Student: A loop proline, the second of two in a row, stands out in this site on a Chloroflexota ribonuclease H. Here is the target: MPRLYLRASCKGNPGPGGWGVVLEEGDDTEQASGSEPQTTNNRMEITAAIEGLLLLPPGSEVQIFTTSDYVYQGITQWIRNWRKRNWMKKGGEKPVANADLWQALDKLADNYTIRWINAKGRDLTGLEEAGKLAANAIQVV

And here is the starting design, a 71-residue minibinder: QEESSEEELIRAFRLFRRVFPAAKKGKISKSSINELRKLLIELLRNGDGVSSDVIREFLRLYWEFRKARKQ

Predicted structure:
Amino acid sequence: MPRLYLRASCKGNPGPGGWGVVLEEGDDTEQASGSEPQTTNNRMEITAAIEGLLLLPPGSEVQIFTTSDYVYQGITQWIRNWRKRNWMKKGGEKPVANADLWQALDKLADNYTIRWINAKGRDLTGLEEAGKLAANAIQVV
Amino acid sequence: QEESSEEELIRAFRLFRRVFPAAKKGKISKSSINELRKLLIELLRNGDGVSSDVIREFLRLYWEFRKARKQ
């Protein structure tokens, strides 16, 4: 089963941010990274999940390792209610935070079989490499 | 005046279909694949009213282009 490692970094809130992903499948690895000049850490964490899944063919089964409680709880717990409320906060006046990225991730993830793993605090080589990619992607003056 | 998510998706689908024959001839560039990926992500983000079937077809075409370029 392919393993996908996700990391994000952000200098400031908001500020320059980066995402990094490492896909491991047997002995093969694939990496990707990117940056945004004005973003938040939470937005980069969701972006890493989206970009990482695009490294895989649709229909794939994958283990996804994240260090983000925000992403893990969002995709495993909160998303069910967000769908029911059409991505609106309780009370119906405003979209949930980062609804644009959450809707994108939800639509994309439906095309895969995903085992989400909260790897916060674990010392995994794939997470270390993804973290370096995320940090190195940030373009600072 | 912003284009609707459905109109953006139709334009993206037509772009993919135009590029696909060149990809089979080994002529699609890495920058063109990156442009198609970014367009796919923007459609996913703006995809209010975009059906799951359309997203799935777009994703399938994107992956076929990636595969064709690597071969």

Tutor: That proline is target P58, near the helix carrying target E51, L54 and L55. Every structure and outcome we discuss is computed, not measured. Replacements always refer to the binder, and each step is compared with the working design, the best so far.

Student: Does R37I/Y62W make the binder bind better?

Tutor: No, it is predicted to bind far worse. R37, in helix 2, forms a salt bridge with target E51, which isoleucine only grazes. In helix 3, position 62 trades packing on target L54 for a hydrogen bond to its backbone. The lost charge pair is a plausible cause, but neither replacement is isolated.

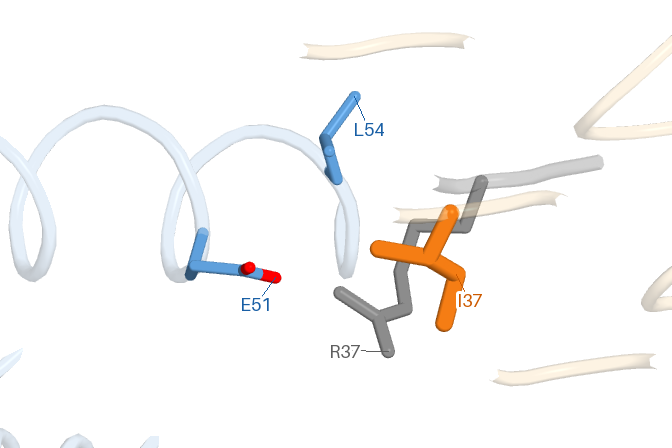
R37I beside target E51 and L54, with the old side chain gray, the new one orange and target residues blue. In every panel, a dashed line is a polar contact in that particular model; the text follows the consensus of the predictions, so the two can differ.

Student: Does W63I/R66L make it stickier?

Tutor: No, much less sticky in the model. In helix 3, W63 covers target L55 through P58, while isoleucine reaches only L56 and P57. Leucine cannot supply R66's salt bridge to target E30 or its hydrogen bond to the target L55 backbone.

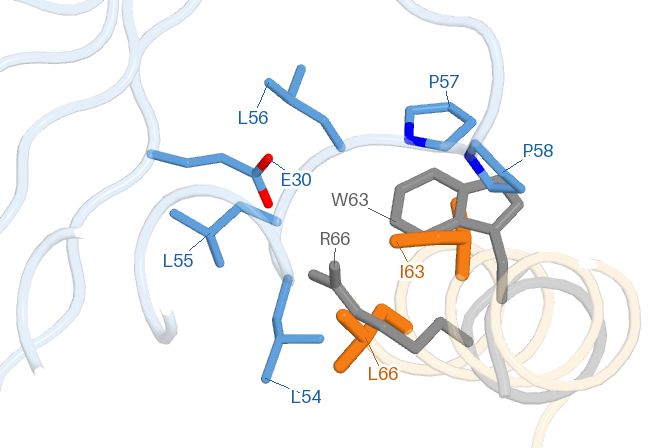
W63I/R66L with target E30 and L54 through P58.

Student: What does G47L/L59M do to affinity?

Tutor: It lowers predicted affinity. Loop residue G47 gives up a backbone hydrogen bond to target K107, and leucine rests against target Q103 and K107 instead. In helix 3, methionine keeps L59's contacts with target P58, L108, N111 and Y112. Either could be responsible.

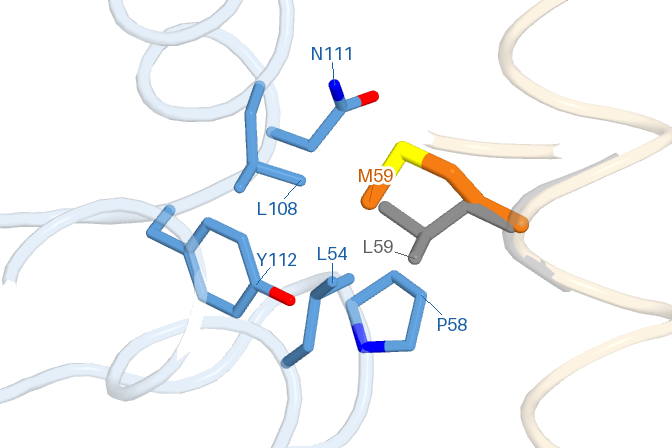
L59M among target P58, L108, N111 and Y112.

Student: Does R37Y/Y62L improve binding?

Tutor: No, predicted binding falls sharply. Tyrosine at 37 leans on target L54 but forfeits the E51 salt bridge, and leucine at 62 loses hold of that same L54. Again, the two positions change together.

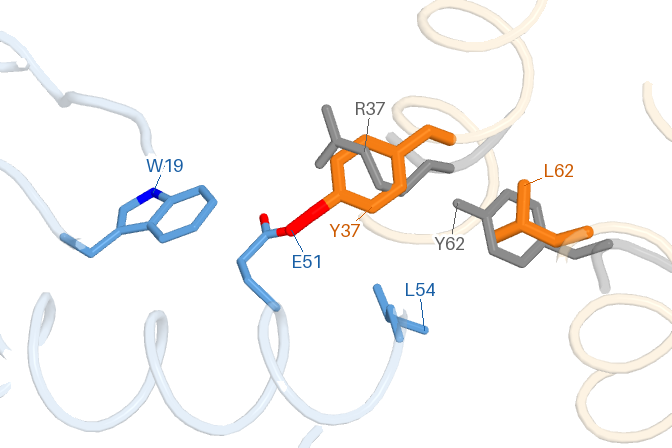
R37Y/Y62L near target E51 and L54.

Student: Is the binder stickier with L59S/W63I?

Tutor: No, it is computed to be far less sticky. Serine touches only target P58, letting go of L108, N111 and Y112, while isoleucine at 63 loses target P58. Shrinking both side chains probably leaves this greasy surface poorly covered.

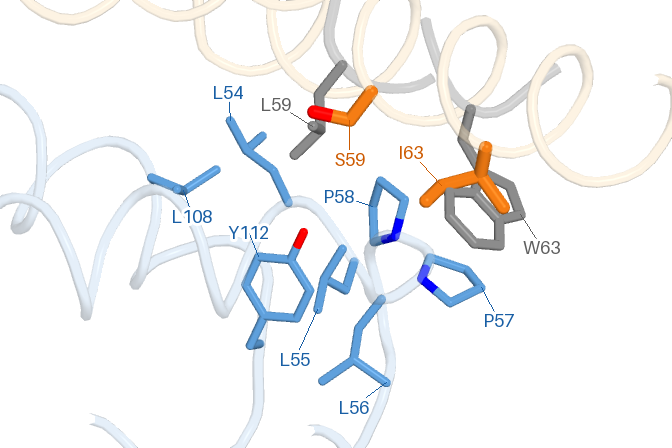
L59S/W63I with target L55 through P58, L108 and Y112.

Student: Tell me what K67Q does to affinity.

Tutor: Predicted affinity is about unchanged. Neither side chain at this helix 3 position makes lasting contact with the target. The starting design remains our working design.

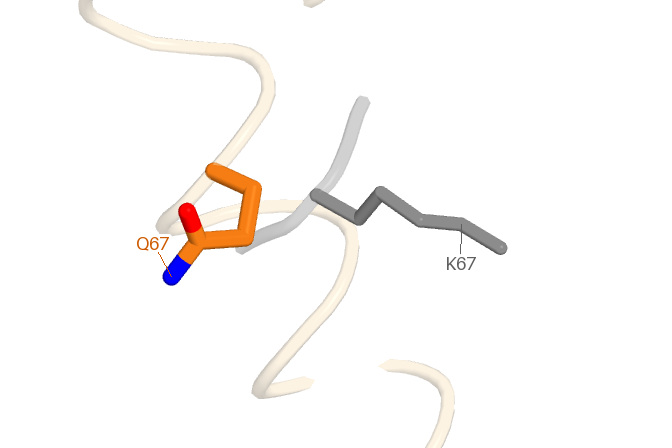
K67Q, with no target residue near enough to draw.

Student: Does L59I/K67Q bind better?

Tutor: Yes, predicted binding goes up, and this becomes the working design. Isoleucine keeps target P58, L108 and N111 but drops Y112, while binder R56 and R60 now lean on P58. Since K67Q alone changes little, L59I is the likely source. Its branch near the backbone may seat helix 3 better.

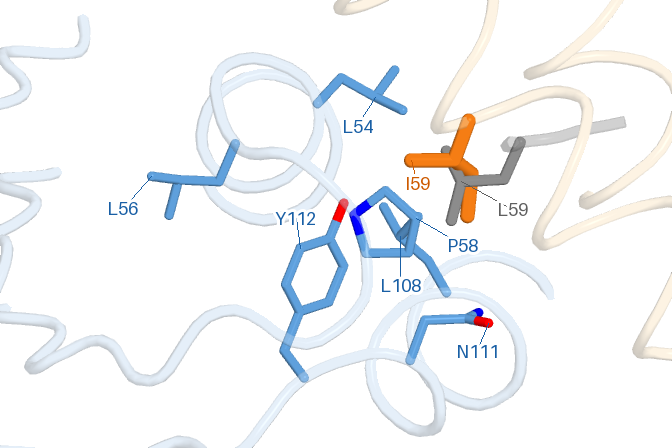
L59I among target P58, L108, N111 and Y112.

Student: Does D48K/I59F make it stickier?

Tutor: No, less sticky by prediction. Loop residue D48 brushes target K107, whereas lysine, a like charge, makes no stable contact. Phenylalanine adds target L54 and Y112, but binder G47 and R66 lose hydrogen bonds to target K107 and L54. Touching more residues need not mean fitting better.

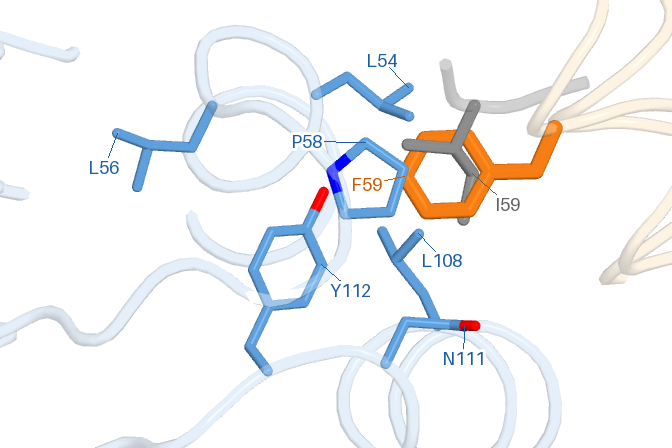
I59F among target L54, P58, L108 and Y112.

Student: How does G47A affect affinity?

Tutor: It leaves modelled affinity about the same. Alanine rests on target K107, perhaps offsetting the backbone hydrogen bonds that binder positions 44 and 47 lose to it. We keep glycine.

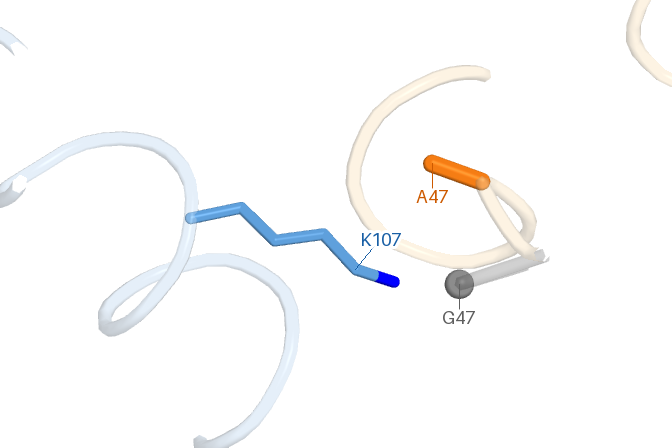
G47A beside target K107.

Student: Does L43Y/D48Q help binding?

Tutor: No, predicted binding stays about the same, so neither is kept. Binder L43, in helix 2, and D48 only skim target K107, and their replacements have no firm contact. There seems little to lose.

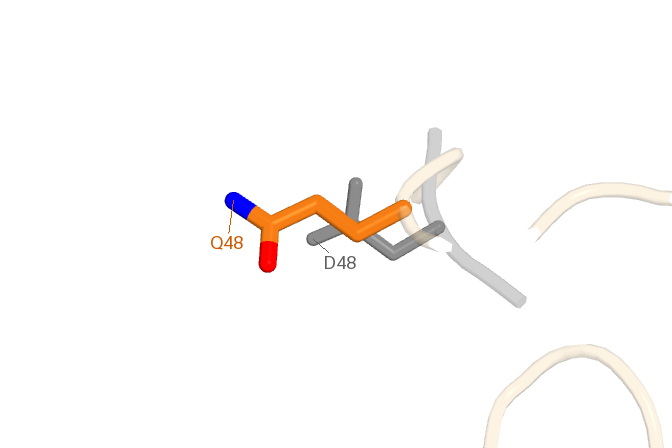
D48Q, with no target residue near enough to draw.

Student: Is W63Y stickier?

Tutor: No, about equally sticky in the model, so tryptophan stays. Tyrosine still lies against target L56 and P57, without the hydrogen bond that W63 makes to the target L55 backbone in the working design. That suggests the ring matters more than the bond.

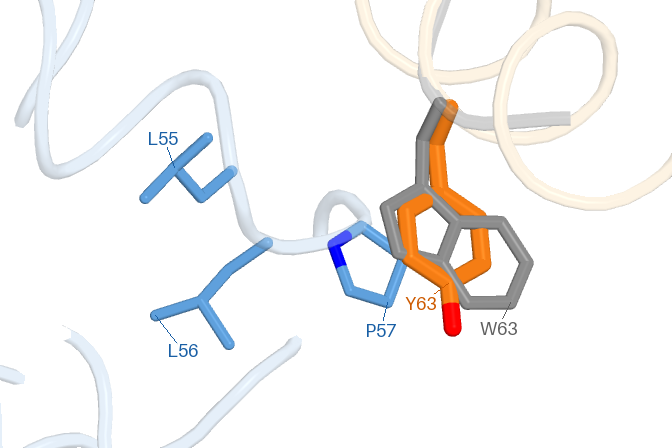
W63Y against target L55, L56 and P57.

Student: What happens to affinity with R45D/N46D?

Tutor: Predicted affinity drops. R45, in helix 2, sits near the like charge of target R43, but pairs with target D100 and packs on L101 and A104. Aspartate hardly reaches these three and may repel D100. Position 46 gains a backbone hydrogen bond to target K107 as binder G47 loses one.

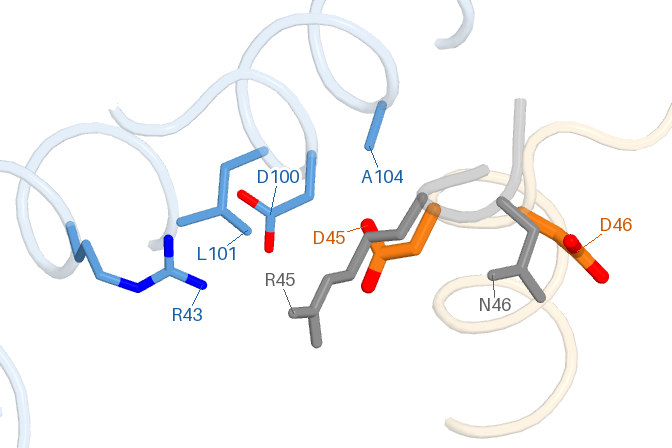
R45D/N46D near target R43, D100, L101 and A104.

Student: Does I59F/K70D bind better?

Tutor: No, predicted binding is far worse. Phenylalanine again spreads onto target L54 and Y112. Near the end of helix 3, aspartate removes K70's salt bridge with target E30. That charge reversal may explain the steeper fall than with D48K/I59F, though it is not isolated.

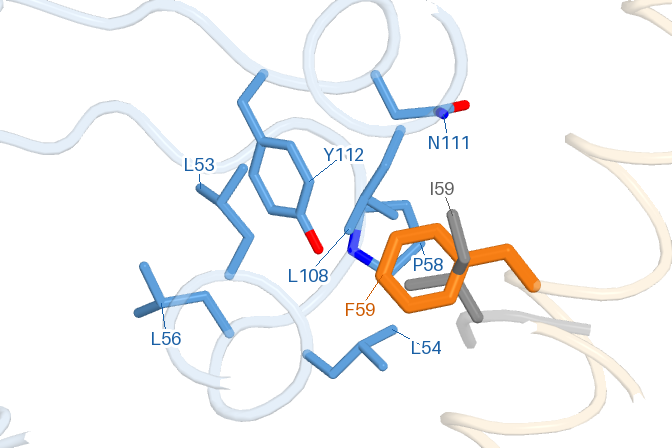
I59F with target L54, P58, L108 and Y112.

Student: Does R56N/I59W make it stickier?

Tutor: No, less sticky as computed. Asparagine loses R56's contact with target P58. Tryptophan adds target Y112, but binder R66 loses its hydrogen bond to the target L54 backbone. A large ring at 59 may shift the helix, although R56N could contribute too.

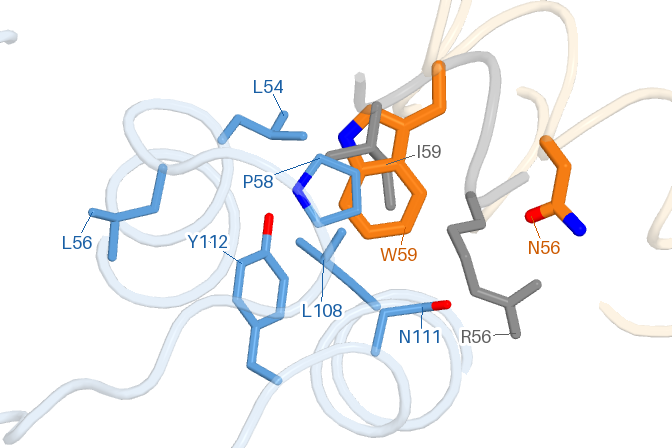
R56N/I59W around target P58, L108, N111 and Y112.

Student: And the effect of W63L on affinity?

Tutor: It lowers predicted affinity. Leucine touches target L55, L56 and P57 but lacks the backbone hydrogen bond, and binder R45, I59 and R66 lose contacts too. Tyrosine manages without that bond, so the missing aromatic face is the likelier cause.

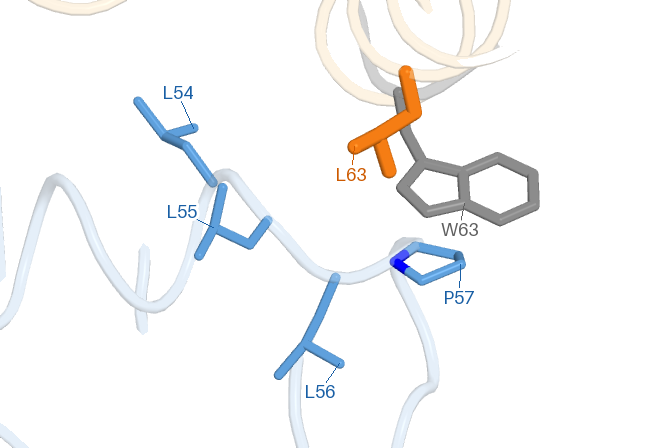
W63L against target L54 through P57.

Student: Does F20T/R45A improve binding?

Tutor: No, predicted binding holds about level, and neither is kept. Position 20, in helix 1, has no regular target contact either way. Alanine at 45 still touches target D100 but has no salt bridge. That bridge looks dispensable, so the cost of R45D/N46D may come from adding acids.

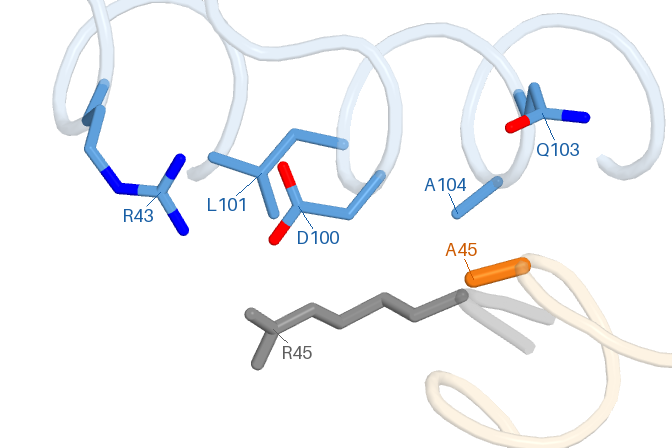
R45A near target R43, D100, L101 and A104.

Student: Is the binder stickier with L40E/L44N?

Tutor: No, it is predicted to be far less sticky, with no reliable pose from which to read new contacts. In helix 2, L40 grazes target L54, and L44 nestles against target A104, K107 and L108. Polar side chains probably suit this largely nonpolar patch badly, and may also disturb the binder's fold.

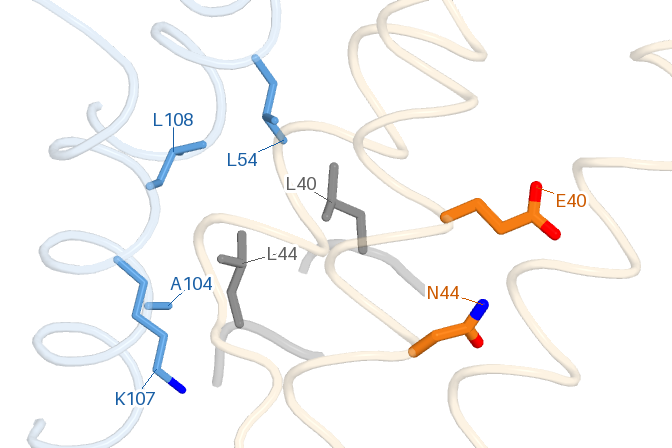
L40E/L44N laid onto the earlier pose, near target L54, A104, K107 and L108.

Student: What does R60Q do to affinity?

Tutor: It raises predicted affinity and joins the working design. In helix 3, glutamine rests on target P58 just as arginine does, while binder R45 loses some packing on target D100. The contacts do not explain the gain.

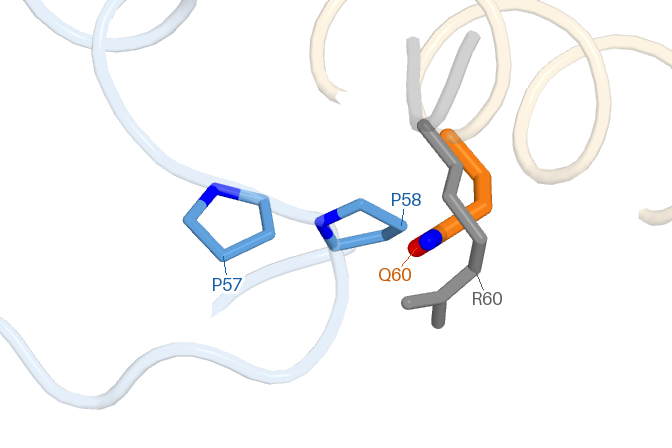
R60Q beside target P57 and P58.

Student: Does I28V/S52D bind better?

Tutor: No, predicted binding is about the same, so neither is kept. Loop position 28 makes no lasting target contact. In helix 3, S52 skims target N111, and aspartate sits near the like charge of target D110 with no evident net cost.

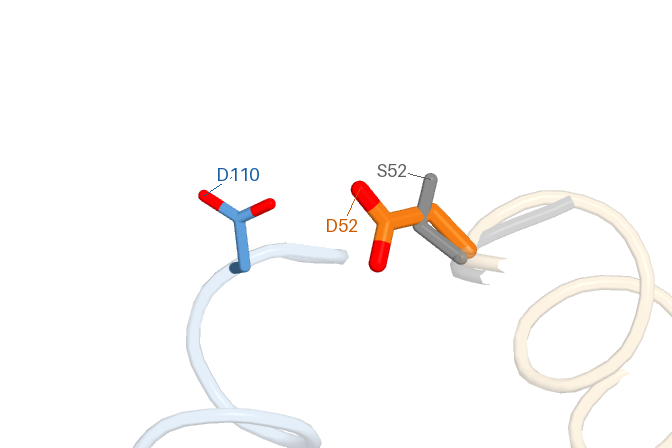
S52D near target D110.

Student: Which design is best overall?

Tutor: The one carrying L59I/R60Q/K67Q, with a confidently modelled interface and better predicted binding than the start: QEESSEEELIRAFRLFRRVFPAAKKGKISKSSINELRKLLIELLRNGDGVSSDVIREFIQLYWEFRQARKQ

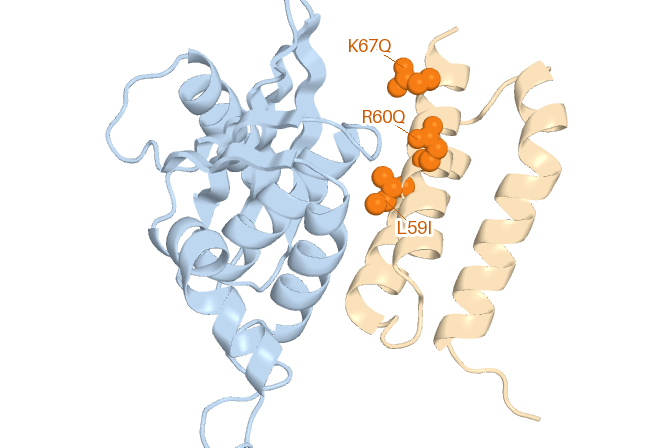
The final complex, with the target pale blue, the binder pale orange and side chains that differ from the start as orange spheres.

Student: So what does this target want from a binder?

Tutor: The predictions favor a nonpolar center edged by charge pairs. That means leucines at binder 40 and 44, toward target L54, A104 and L108, and isoleucine at 59, against target P58 and L108. Binder 63 suits tryptophan or tyrosine over target L56 and P57, and 60 does better with glutamine than arginine.

They also favor keeping binder R37 for target E51, Y62 for target L54, and R66 and K70 for target E30, though that evidence comes from paired replacements. The salt bridge from binder 45 appears optional.

Avoid leucine or isoleucine at 63. On the evidence of pairs, also avoid polar side chains at 40 and 44, serine or large rings at 59, and acids facing target E30 or D100.